# Nanobody mutations against a methylated-DNA--[protein]-cysteine S-methyltransferase

The target is the methylated-DNA--[protein]-cysteine S-methyltransferase from Atopobiaceae.

Target sequence: MQPVDSNEEPVSFGGFGAWLDAYIQGDGPSSALVEVEWPEDATAFCLWVWQSLAEVPQGTTVTYGQLARKWEEERGGRMAAQAVGGALRRNPLPLVYPCHRVLGANGSITGYAGGTRFKHDLLVHENVLDHVRPSER

Starting nanobody, numbered sequentially like the target: EVQLVESGGGLVQTGGSLRLSCTASGSISRFLIMGWYRQVPGTQYELVAGILITGVTMYEDSVKGRFTISRDNAKNTLYLQMNSLKPEDTGMYYCAGRLLGSREDSWGQGTQVTVSS

Predicted structure:
Amino acid sequence: MQPVDSNEEPVSFGGFGAWLDAYIQGDGPSSALVEVEWPEDATAFCLWVWQSLAEVPQGTTVTYGQLARKWEEERGGRMAAQAVGGALRRNPLPLVYPCHRVLGANGSITGYAGGTRFKHDLLVHENVLDHVRPSER
Amino acid sequence: EVQLVESGGGLVQTGGSLRLSCTASGSISRFLIMGWYRQVPGTQYELVAGILITGVTMYEDSVKGRFTISRDNAKNTLYLQMNSLKPEDTGMYYCAGRLLGSREDSWGQGTQVTVSS
Repeated sequence: MQPVDSNEEPVSFGGFGAWLDAYIQGDGPSSALVEVEWPEDATAFCLWVWQSLAEVPQGTTVTYGQLARKWEEERGGRMAAQAVGGALRRNPLPLVYPCHRVLGANGSITGYAGGTRFKHDLLVHENVLDHVRPSER
Repeated sequence: EVQLVESGGGLVQTGGSLRLSCTASGSISRFLIMGWYRQVPGTQYELVAGILITGVTMYEDSVKGRFTISRDNAKNTLYLQMNSLKPEDTGMYYCAGRLLGSREDSWGQGTQVTVSS
């Protein structure tokens, strides 16, 4: 659908639009294409989680527990998987920082600010659910 | 596919307010992003505000603190509340969105906003 002014092409959501075009085409675009303003009150843990999301390529997933264990290996101490969920809910730029690629321990789709149905649809688009068997027929 | 229709534009004095509405012919819950563009005569289209399906919003610097984007999924309607309007905000305002899986944005036909000094 085009604007009524047929002689001028609209800029698709500014600089974010170029990222989005590539994402929809399946190109796995880099987060480096989009500037992000990190919240001033972000904890070191939140920043670490969000930056770790950038390392989860399109077509792949990780679990909340895997991220928590990675933090423990790098920083020591104990980190609850629930705390990872809290950081994901505060993600300042979803899609670009792919919190939807974080799943429960059994591959379950849990928690997403846009709703679990939309999280599922994103994962289908990314071909992640090619590896998820239907339950019963 | 999904049609978008804007309303709420008009003539308003500097410092005034308007609320734009964008009603969709189908569910807006499948848009990855929706937003408002404006075209000031003699310029290219400018993204004014956007809202991701997750509810995360983004704003052009010149409207931050004055404009608020929101949506109501039950009514299939996107809103732009515009406060403290300035003559520089004058332009044609378009509702737009990108459906998951679509190669093209969906666009409305626009609604005129004119801010008099």

All structures, and all verdicts on whether a mutation helps, hurts or leaves binding unchanged, are computed rather than measured.

1. S102L+D105I is predicted to weaken binding relative to the starting design, which is the reference until a variant beats it. In CDR3, Ser102 grazes target Ile24 and Asp105 hydrogen-bonds to target Ser12. An isoleucine side chain cannot make that bond, which may contribute, but the variant has no reliable pose to check.

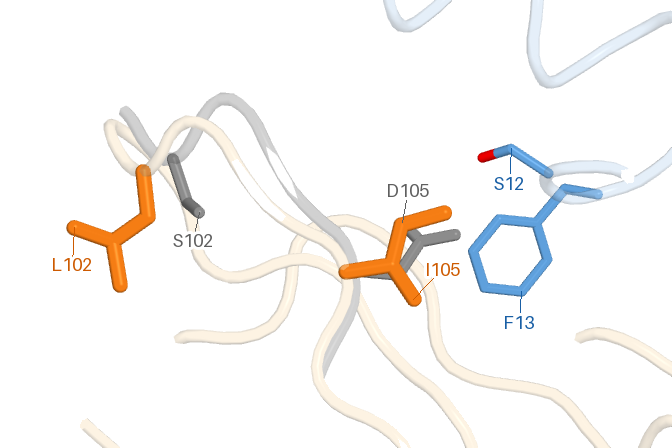
S102L+D105I laid onto the reference pose near target Ser12 and Phe13, with old side chains gray, new ones orange and target residues blue. Each close-up shows one of several predicted models, with close polar atoms joined by dashes; the discussion ignores those that don't recur across predictions.

2. I33Y+I53M comes out behind in the prediction. In the reference, Ile33 of CDR1 rests against target Phe13 and Phe16, and Ile53 of CDR2 against target Phe118. The variant cannot be placed with confidence, so crowding by the larger tyrosine is only a possible explanation.

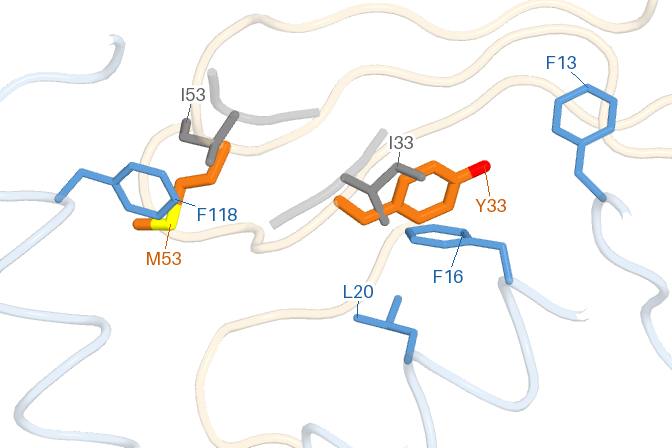
I33Y+I53M with target Phe13, Phe16, Leu20 and Phe118.

3. M58F+G101L is predicted to strengthen binding and becomes the reference. Gly101 in CDR3 only brushes target Ile24, whereas leucine reaches target Tyr23 and His125. In CDR2, Met58 lightly touches target Phe16, and phenylalanine finds no lasting partner. Burying more helical surface under the leucine is the likelier benefit, though neither mutation is tested alone.

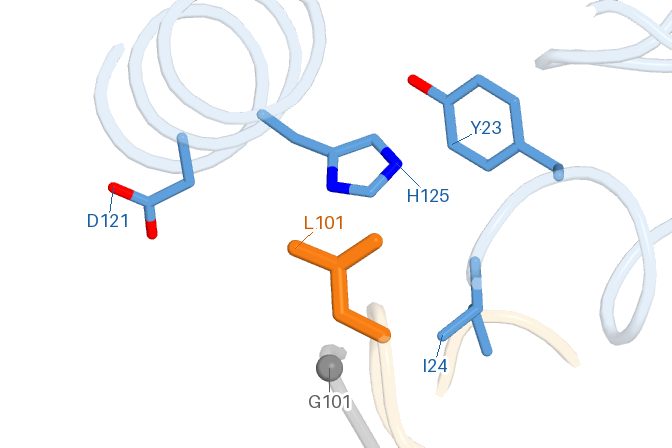
G101L with target Tyr23, Ile24, Asp121 and His125.

4. G35V+T54F falls far behind in the prediction. Gly35 of CDR1 lies just within reach of target Phe13, and Thr54 of CDR2 fits against the target's loop residues Pro94 and Ala113. Both mutations add bulk where room may be scarce, but no dependable pose shows whether either clashes.

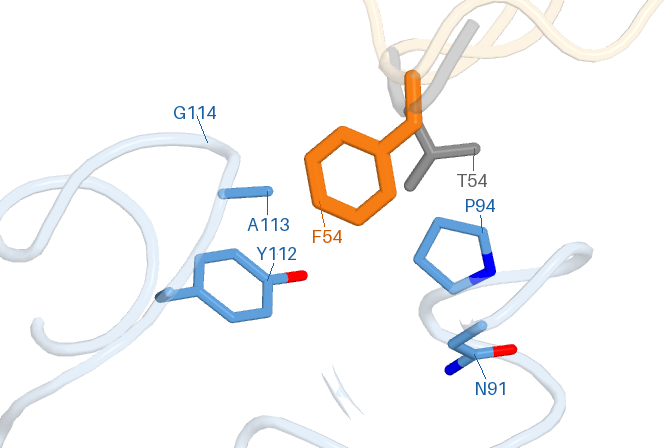
T54F with target Asn91, Pro94, Tyr112, Ala113 and Gly114.

5. M34L+I53V comes out ahead in the prediction, and both mutations are carried forward. Leu34 in CDR1 grazes target Phe13 as methionine does, and the shorter Val53 keeps isoleucine's contacts with target Gly114 and Phe118. Binder Leu101 loses target Tyr23. These contacts do not explain the gain.

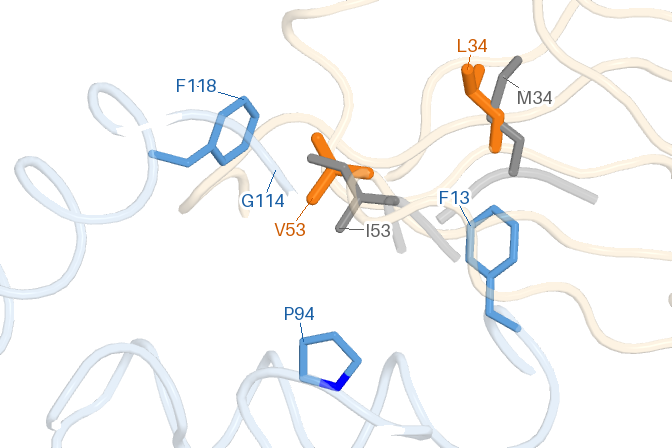
M34L+I53V with target Phe13, Pro94, Gly114 and Phe118.

6. With S29D+V53Y, predicted binding weakens. CDR1 position 29 only skims target Phe118 either way. Tyr53 keeps valine's partners, reaches target Leu122 and hydrogen-bonds to target Tyr112. However, the pose shifts, and framework Tyr37 loses its hydrogen bond to the backbone of target Phe13. Losses elsewhere may outweigh the local gain.

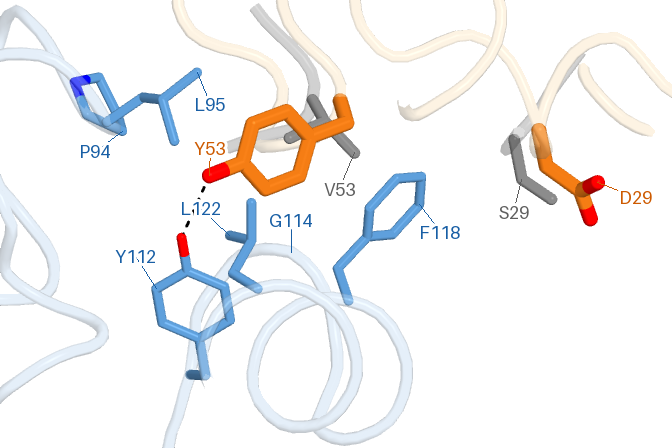
S29D+V53Y with target Tyr112, Gly114, Phe118 and Leu122.

7. R30I+T57P leaves predicted binding about the same, and the reference stands. Arg30 of CDR1, salt-bridged to target Asp121 in the starting design, by now only grazes target Phe118, as does isoleucine. CDR2 position 57 has no stable contact as either residue. The pose moves, with binder Ile33 trading target Phe13 and Phe16 for Leu20.

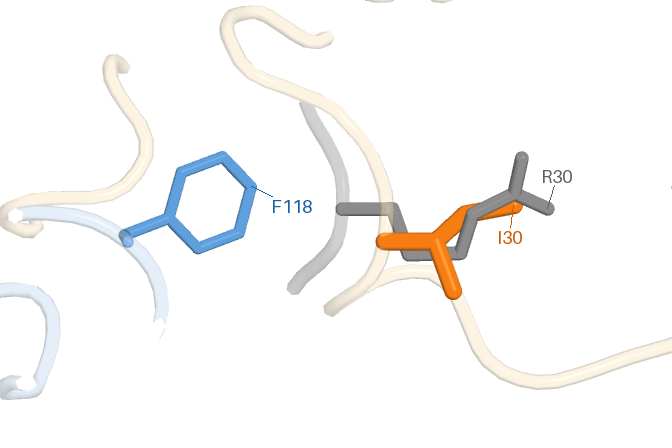
R30I with target Phe118.

8. L100I+D105H is predicted to weaken binding sharply. Ile100 in CDR3 retains leucine's contacts with target Phe118 and Leu122, but His105 gives up the hydrogen bond to target Ser12. As the binder shifts, its Ile33 and Tyr37 both lose target Phe13. Loosening from this target loop may be part of the cost.

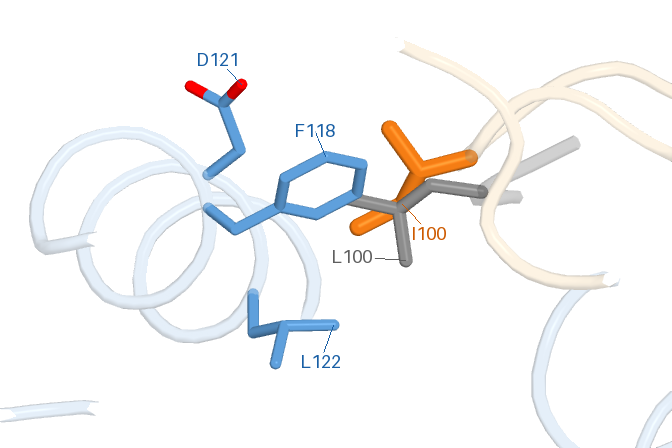
L100I with target Phe118, Asp121 and Leu122.

9. V53F+T54I comes out far behind in the prediction. Phe53 gains target Tyr112, while position 54 loses that contact along with its hydroxyl. The pose shifts, breaking the bond from binder Tyr37 to target Phe13 and parting binder Tyr45 from target Pro3. As in variant 6, extra bulk in CDR2 may displace the framework.

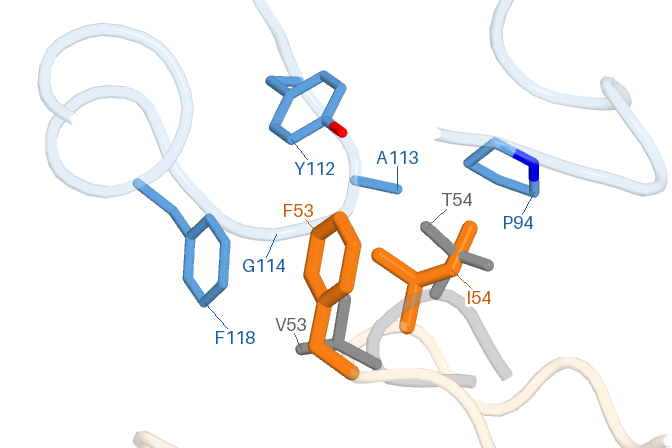
V53F+T54I with target Pro94, Tyr112, Ala113, Gly114 and Phe118.

10. S29T+L100I greatly weakens predicted binding. Thr29 loses a marginal touch on target Phe118, and Ile100 holds target Phe118 but not Leu122. Both variants containing L100I fare very poorly, suggesting that a side chain branched next to the backbone fits this target helix less well than leucine, although the mutation is never isolated.

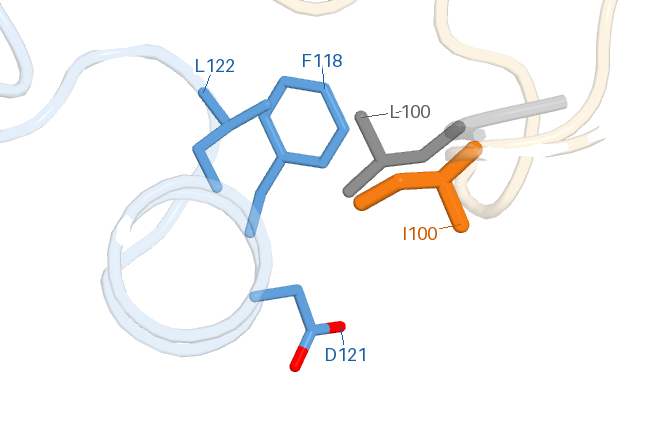
L100I with target Phe118, Asp121 and Leu122.

11. A96K+D105N trails the reference in the prediction. Ala96 of CDR3 sits at the edge of target Phe13, and the long, charged lysine finds no consistent partner. Asn105, though close to aspartate in shape, loses both the hydrogen bond to target Ser12 and the contact with Phe13. Either mutation could drive the accompanying change of pose.

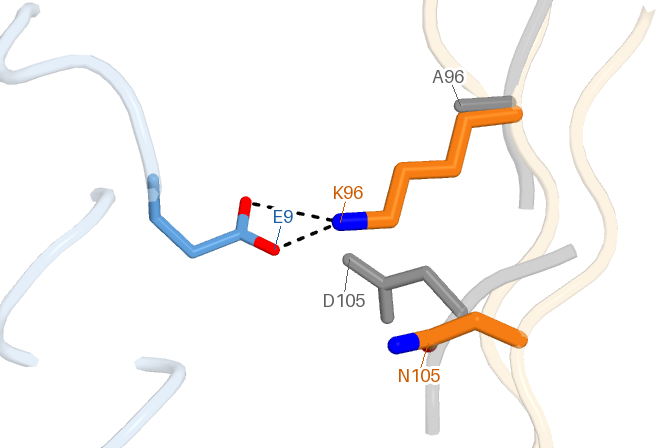
A96K+D105N near target Glu9, with the old binder laid onto the new pose.

12. L101V+R103I is predicted to weaken binding. The shorter Val101 meets target Asp121 instead of His125. Also in CDR3, Ile103 drops arginine's light contacts with target Asp21, Ile24 and Gln25, and the pose shifts. Reduced reach at both positions, or the loss of a positive charge near an acidic residue, could account for the result.

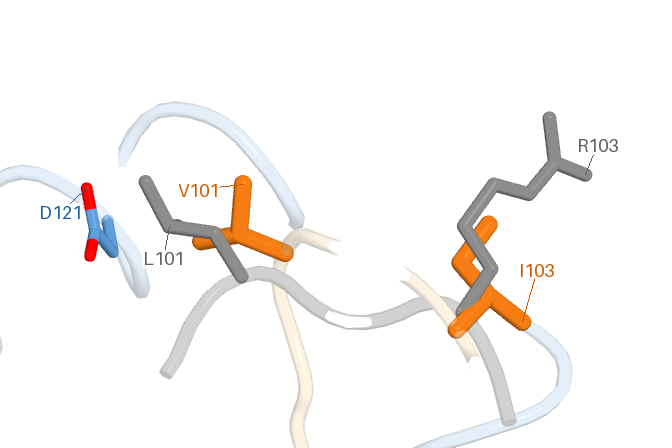
L101V+R103I near target Asp121, with the old binder laid onto the new pose.

13. V53H+R98N comes out roughly level in the prediction and is not kept. In a shifted pose, His53 hydrogen-bonds to target Tyr112 and lies against Leu95 and Phe118. Asn98 in CDR3 touches target Ile24 but lacks arginine's salt bridge to Asp21 and hydrogen bond to Ser12. Gains and losses may cancel, so a ring at binder position 53 is not necessarily harmful.

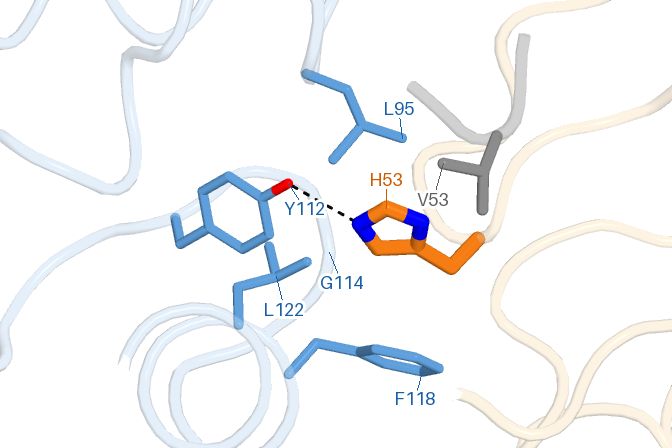
V53H with target Leu95, Tyr112, Gly114, Phe118 and Leu122.

14. For I33W+F58V, the prediction is much weaker binding. In the reference, Ile33 nestles against target Phe13 and Phe16, while binder Phe58 has no persistent contact. No trustworthy pose emerges. Together with variant 2, this hints that a large aromatic side chain does not fit at position 33.

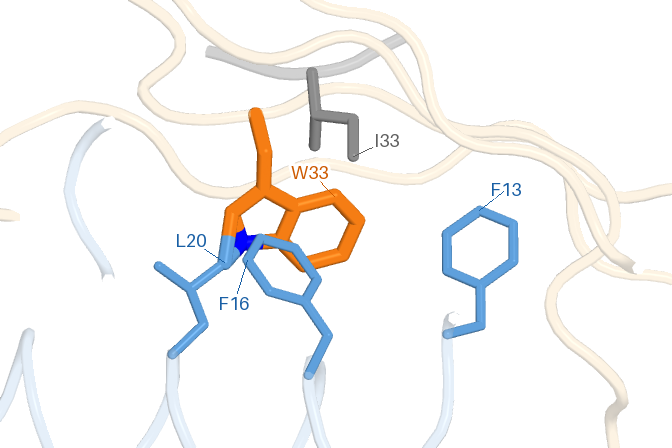
I33W with target Phe13, Phe16 and Leu20.

15. R98Q+L101H lands far behind in the prediction. Glutamine cannot reproduce the salt bridge from Arg98 to target Asp21, and histidine puts a polar ring where Leu101 meets target His125. The new pose is uncertain. Since variant 13 tolerates losing the arginine, the salt bridge alone may not explain the drop.

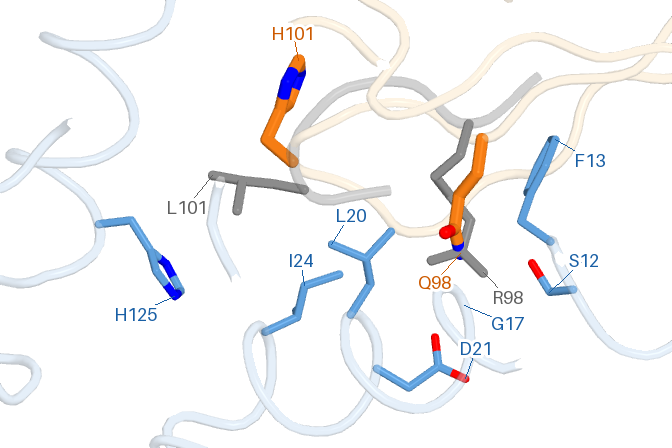
R98Q+L101H laid onto the reference pose, with target Ser12, Asp21, Ile24 and His125.

16. T57P+L99A is predicted to strengthen binding and becomes the reference. Neither old residue has a stable target contact, nor does Pro57, and Ala99 in CDR3 only brushes target Ile24. The binder resettles: its Ile33 moves onto target Leu20, framework Leu47 gains target Phe16 and Gly17, and its Tyr37 loses the bond to target Phe13. The benefit is probably indirect, perhaps through loop shape. T57P brings no net gain in variant 7, which points toward L99A or the pairing.

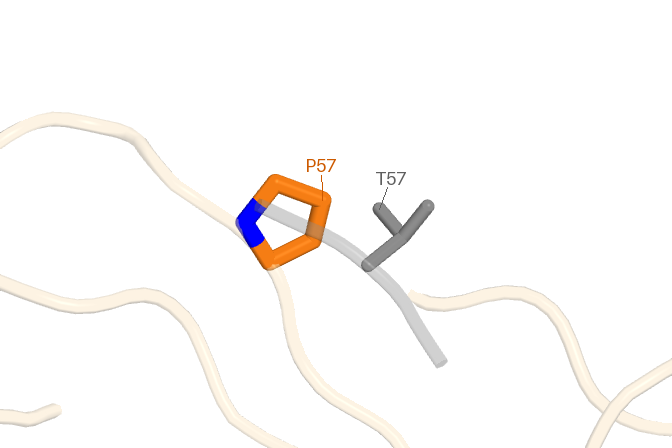
T57P, with no target residue close enough to draw.

17. F58M+L101G, which reverses the mutations of variant 3, comes out behind in the prediction. The pose shifts, and Met58 touches target Phe13 as well as Phe16. Gly101, however, gives up leucine's packing against target Asp121, Val124 and His125. This again suggests that the leucine is the valuable member of the pair.

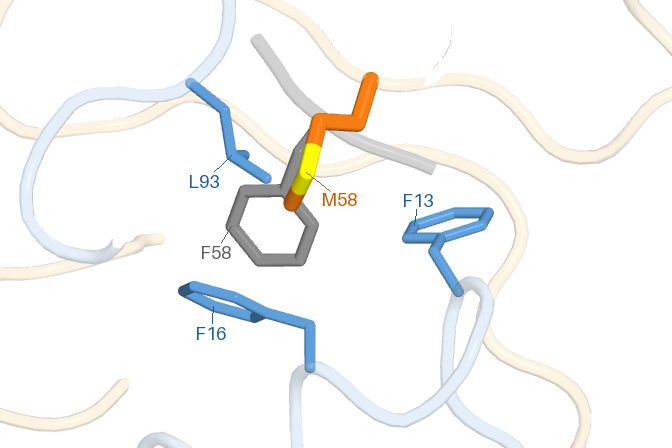
F58M with target Phe13, Phe16 and Leu93.

18. F58I+E104P comes out ahead in the prediction and is kept. Ile58 contacts both target Phe13 and Phe16, where phenylalanine meets only Phe16. CDR3 position 104 makes no lasting contact before or after. Isoleucine may fit the aromatic pair better and proline may stiffen the loop, but their contributions cannot be separated.

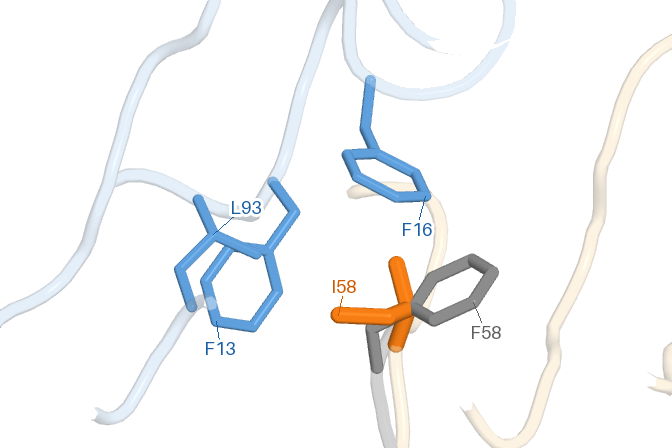
F58I with target Phe13, Phe16 and Leu93.

Variant 18 is the best design overall, far ahead of the start in the prediction and with a confidently modelled interface. It carries M34L+I53V+T57P+M58I+L99A+G101L+E104P.

Final sequence: EVQLVESGGGLVQTGGSLRLSCTASGSISRFLILGWYRQVPGTQYELVAGILVTGVPIYEDSVKGRFTISRDNAKNTLYLQMNSLKPEDTGMYYCAGRALLSRPDSWGQGTQVTVSS

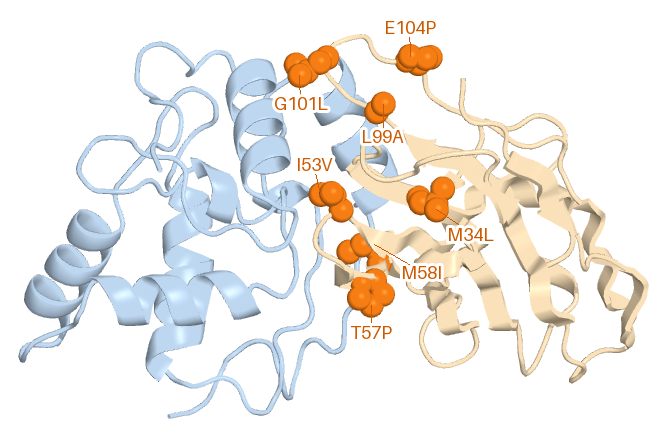
The final complex, with the target pale blue, the binder pale orange and side chains that differ from the start as orange spheres.

The predictions favor a binder that covers this target's hydrophobic surface with mostly aliphatic side chains. In CDR3, they favor leucine at both 100 and 101, which between them cover target Ile24, Asp121, Leu122, Val124 and His125. In CDR1, Leu32 spans target Tyr23, Ile24, Leu95 and Phe118, and Ile33 meets target Leu20. Compact residues suit CDR2: Val53 on target Phe118, Thr54 on target Pro94, Tyr112 and Ala113, and Ile58 on target Phe13 and Phe16.

Polar contacts complete the final model. Binder Arg98, Arg103 and Lys64 form salt bridges with target Asp21, Asp121 and Glu37, respectively, and binder Asp61 hydrogen-bonds to target Ser12.

The predictions disfavor large aromatics at binder position 33, bulkier hydrophobic residues at 54, isoleucine at 100 and shorter or polar residues at 101. Variants with phenylalanine or tyrosine at 53, or without Asp105, also fall behind. Because every mutation is tried with a partner, each of these preferences remains an inference.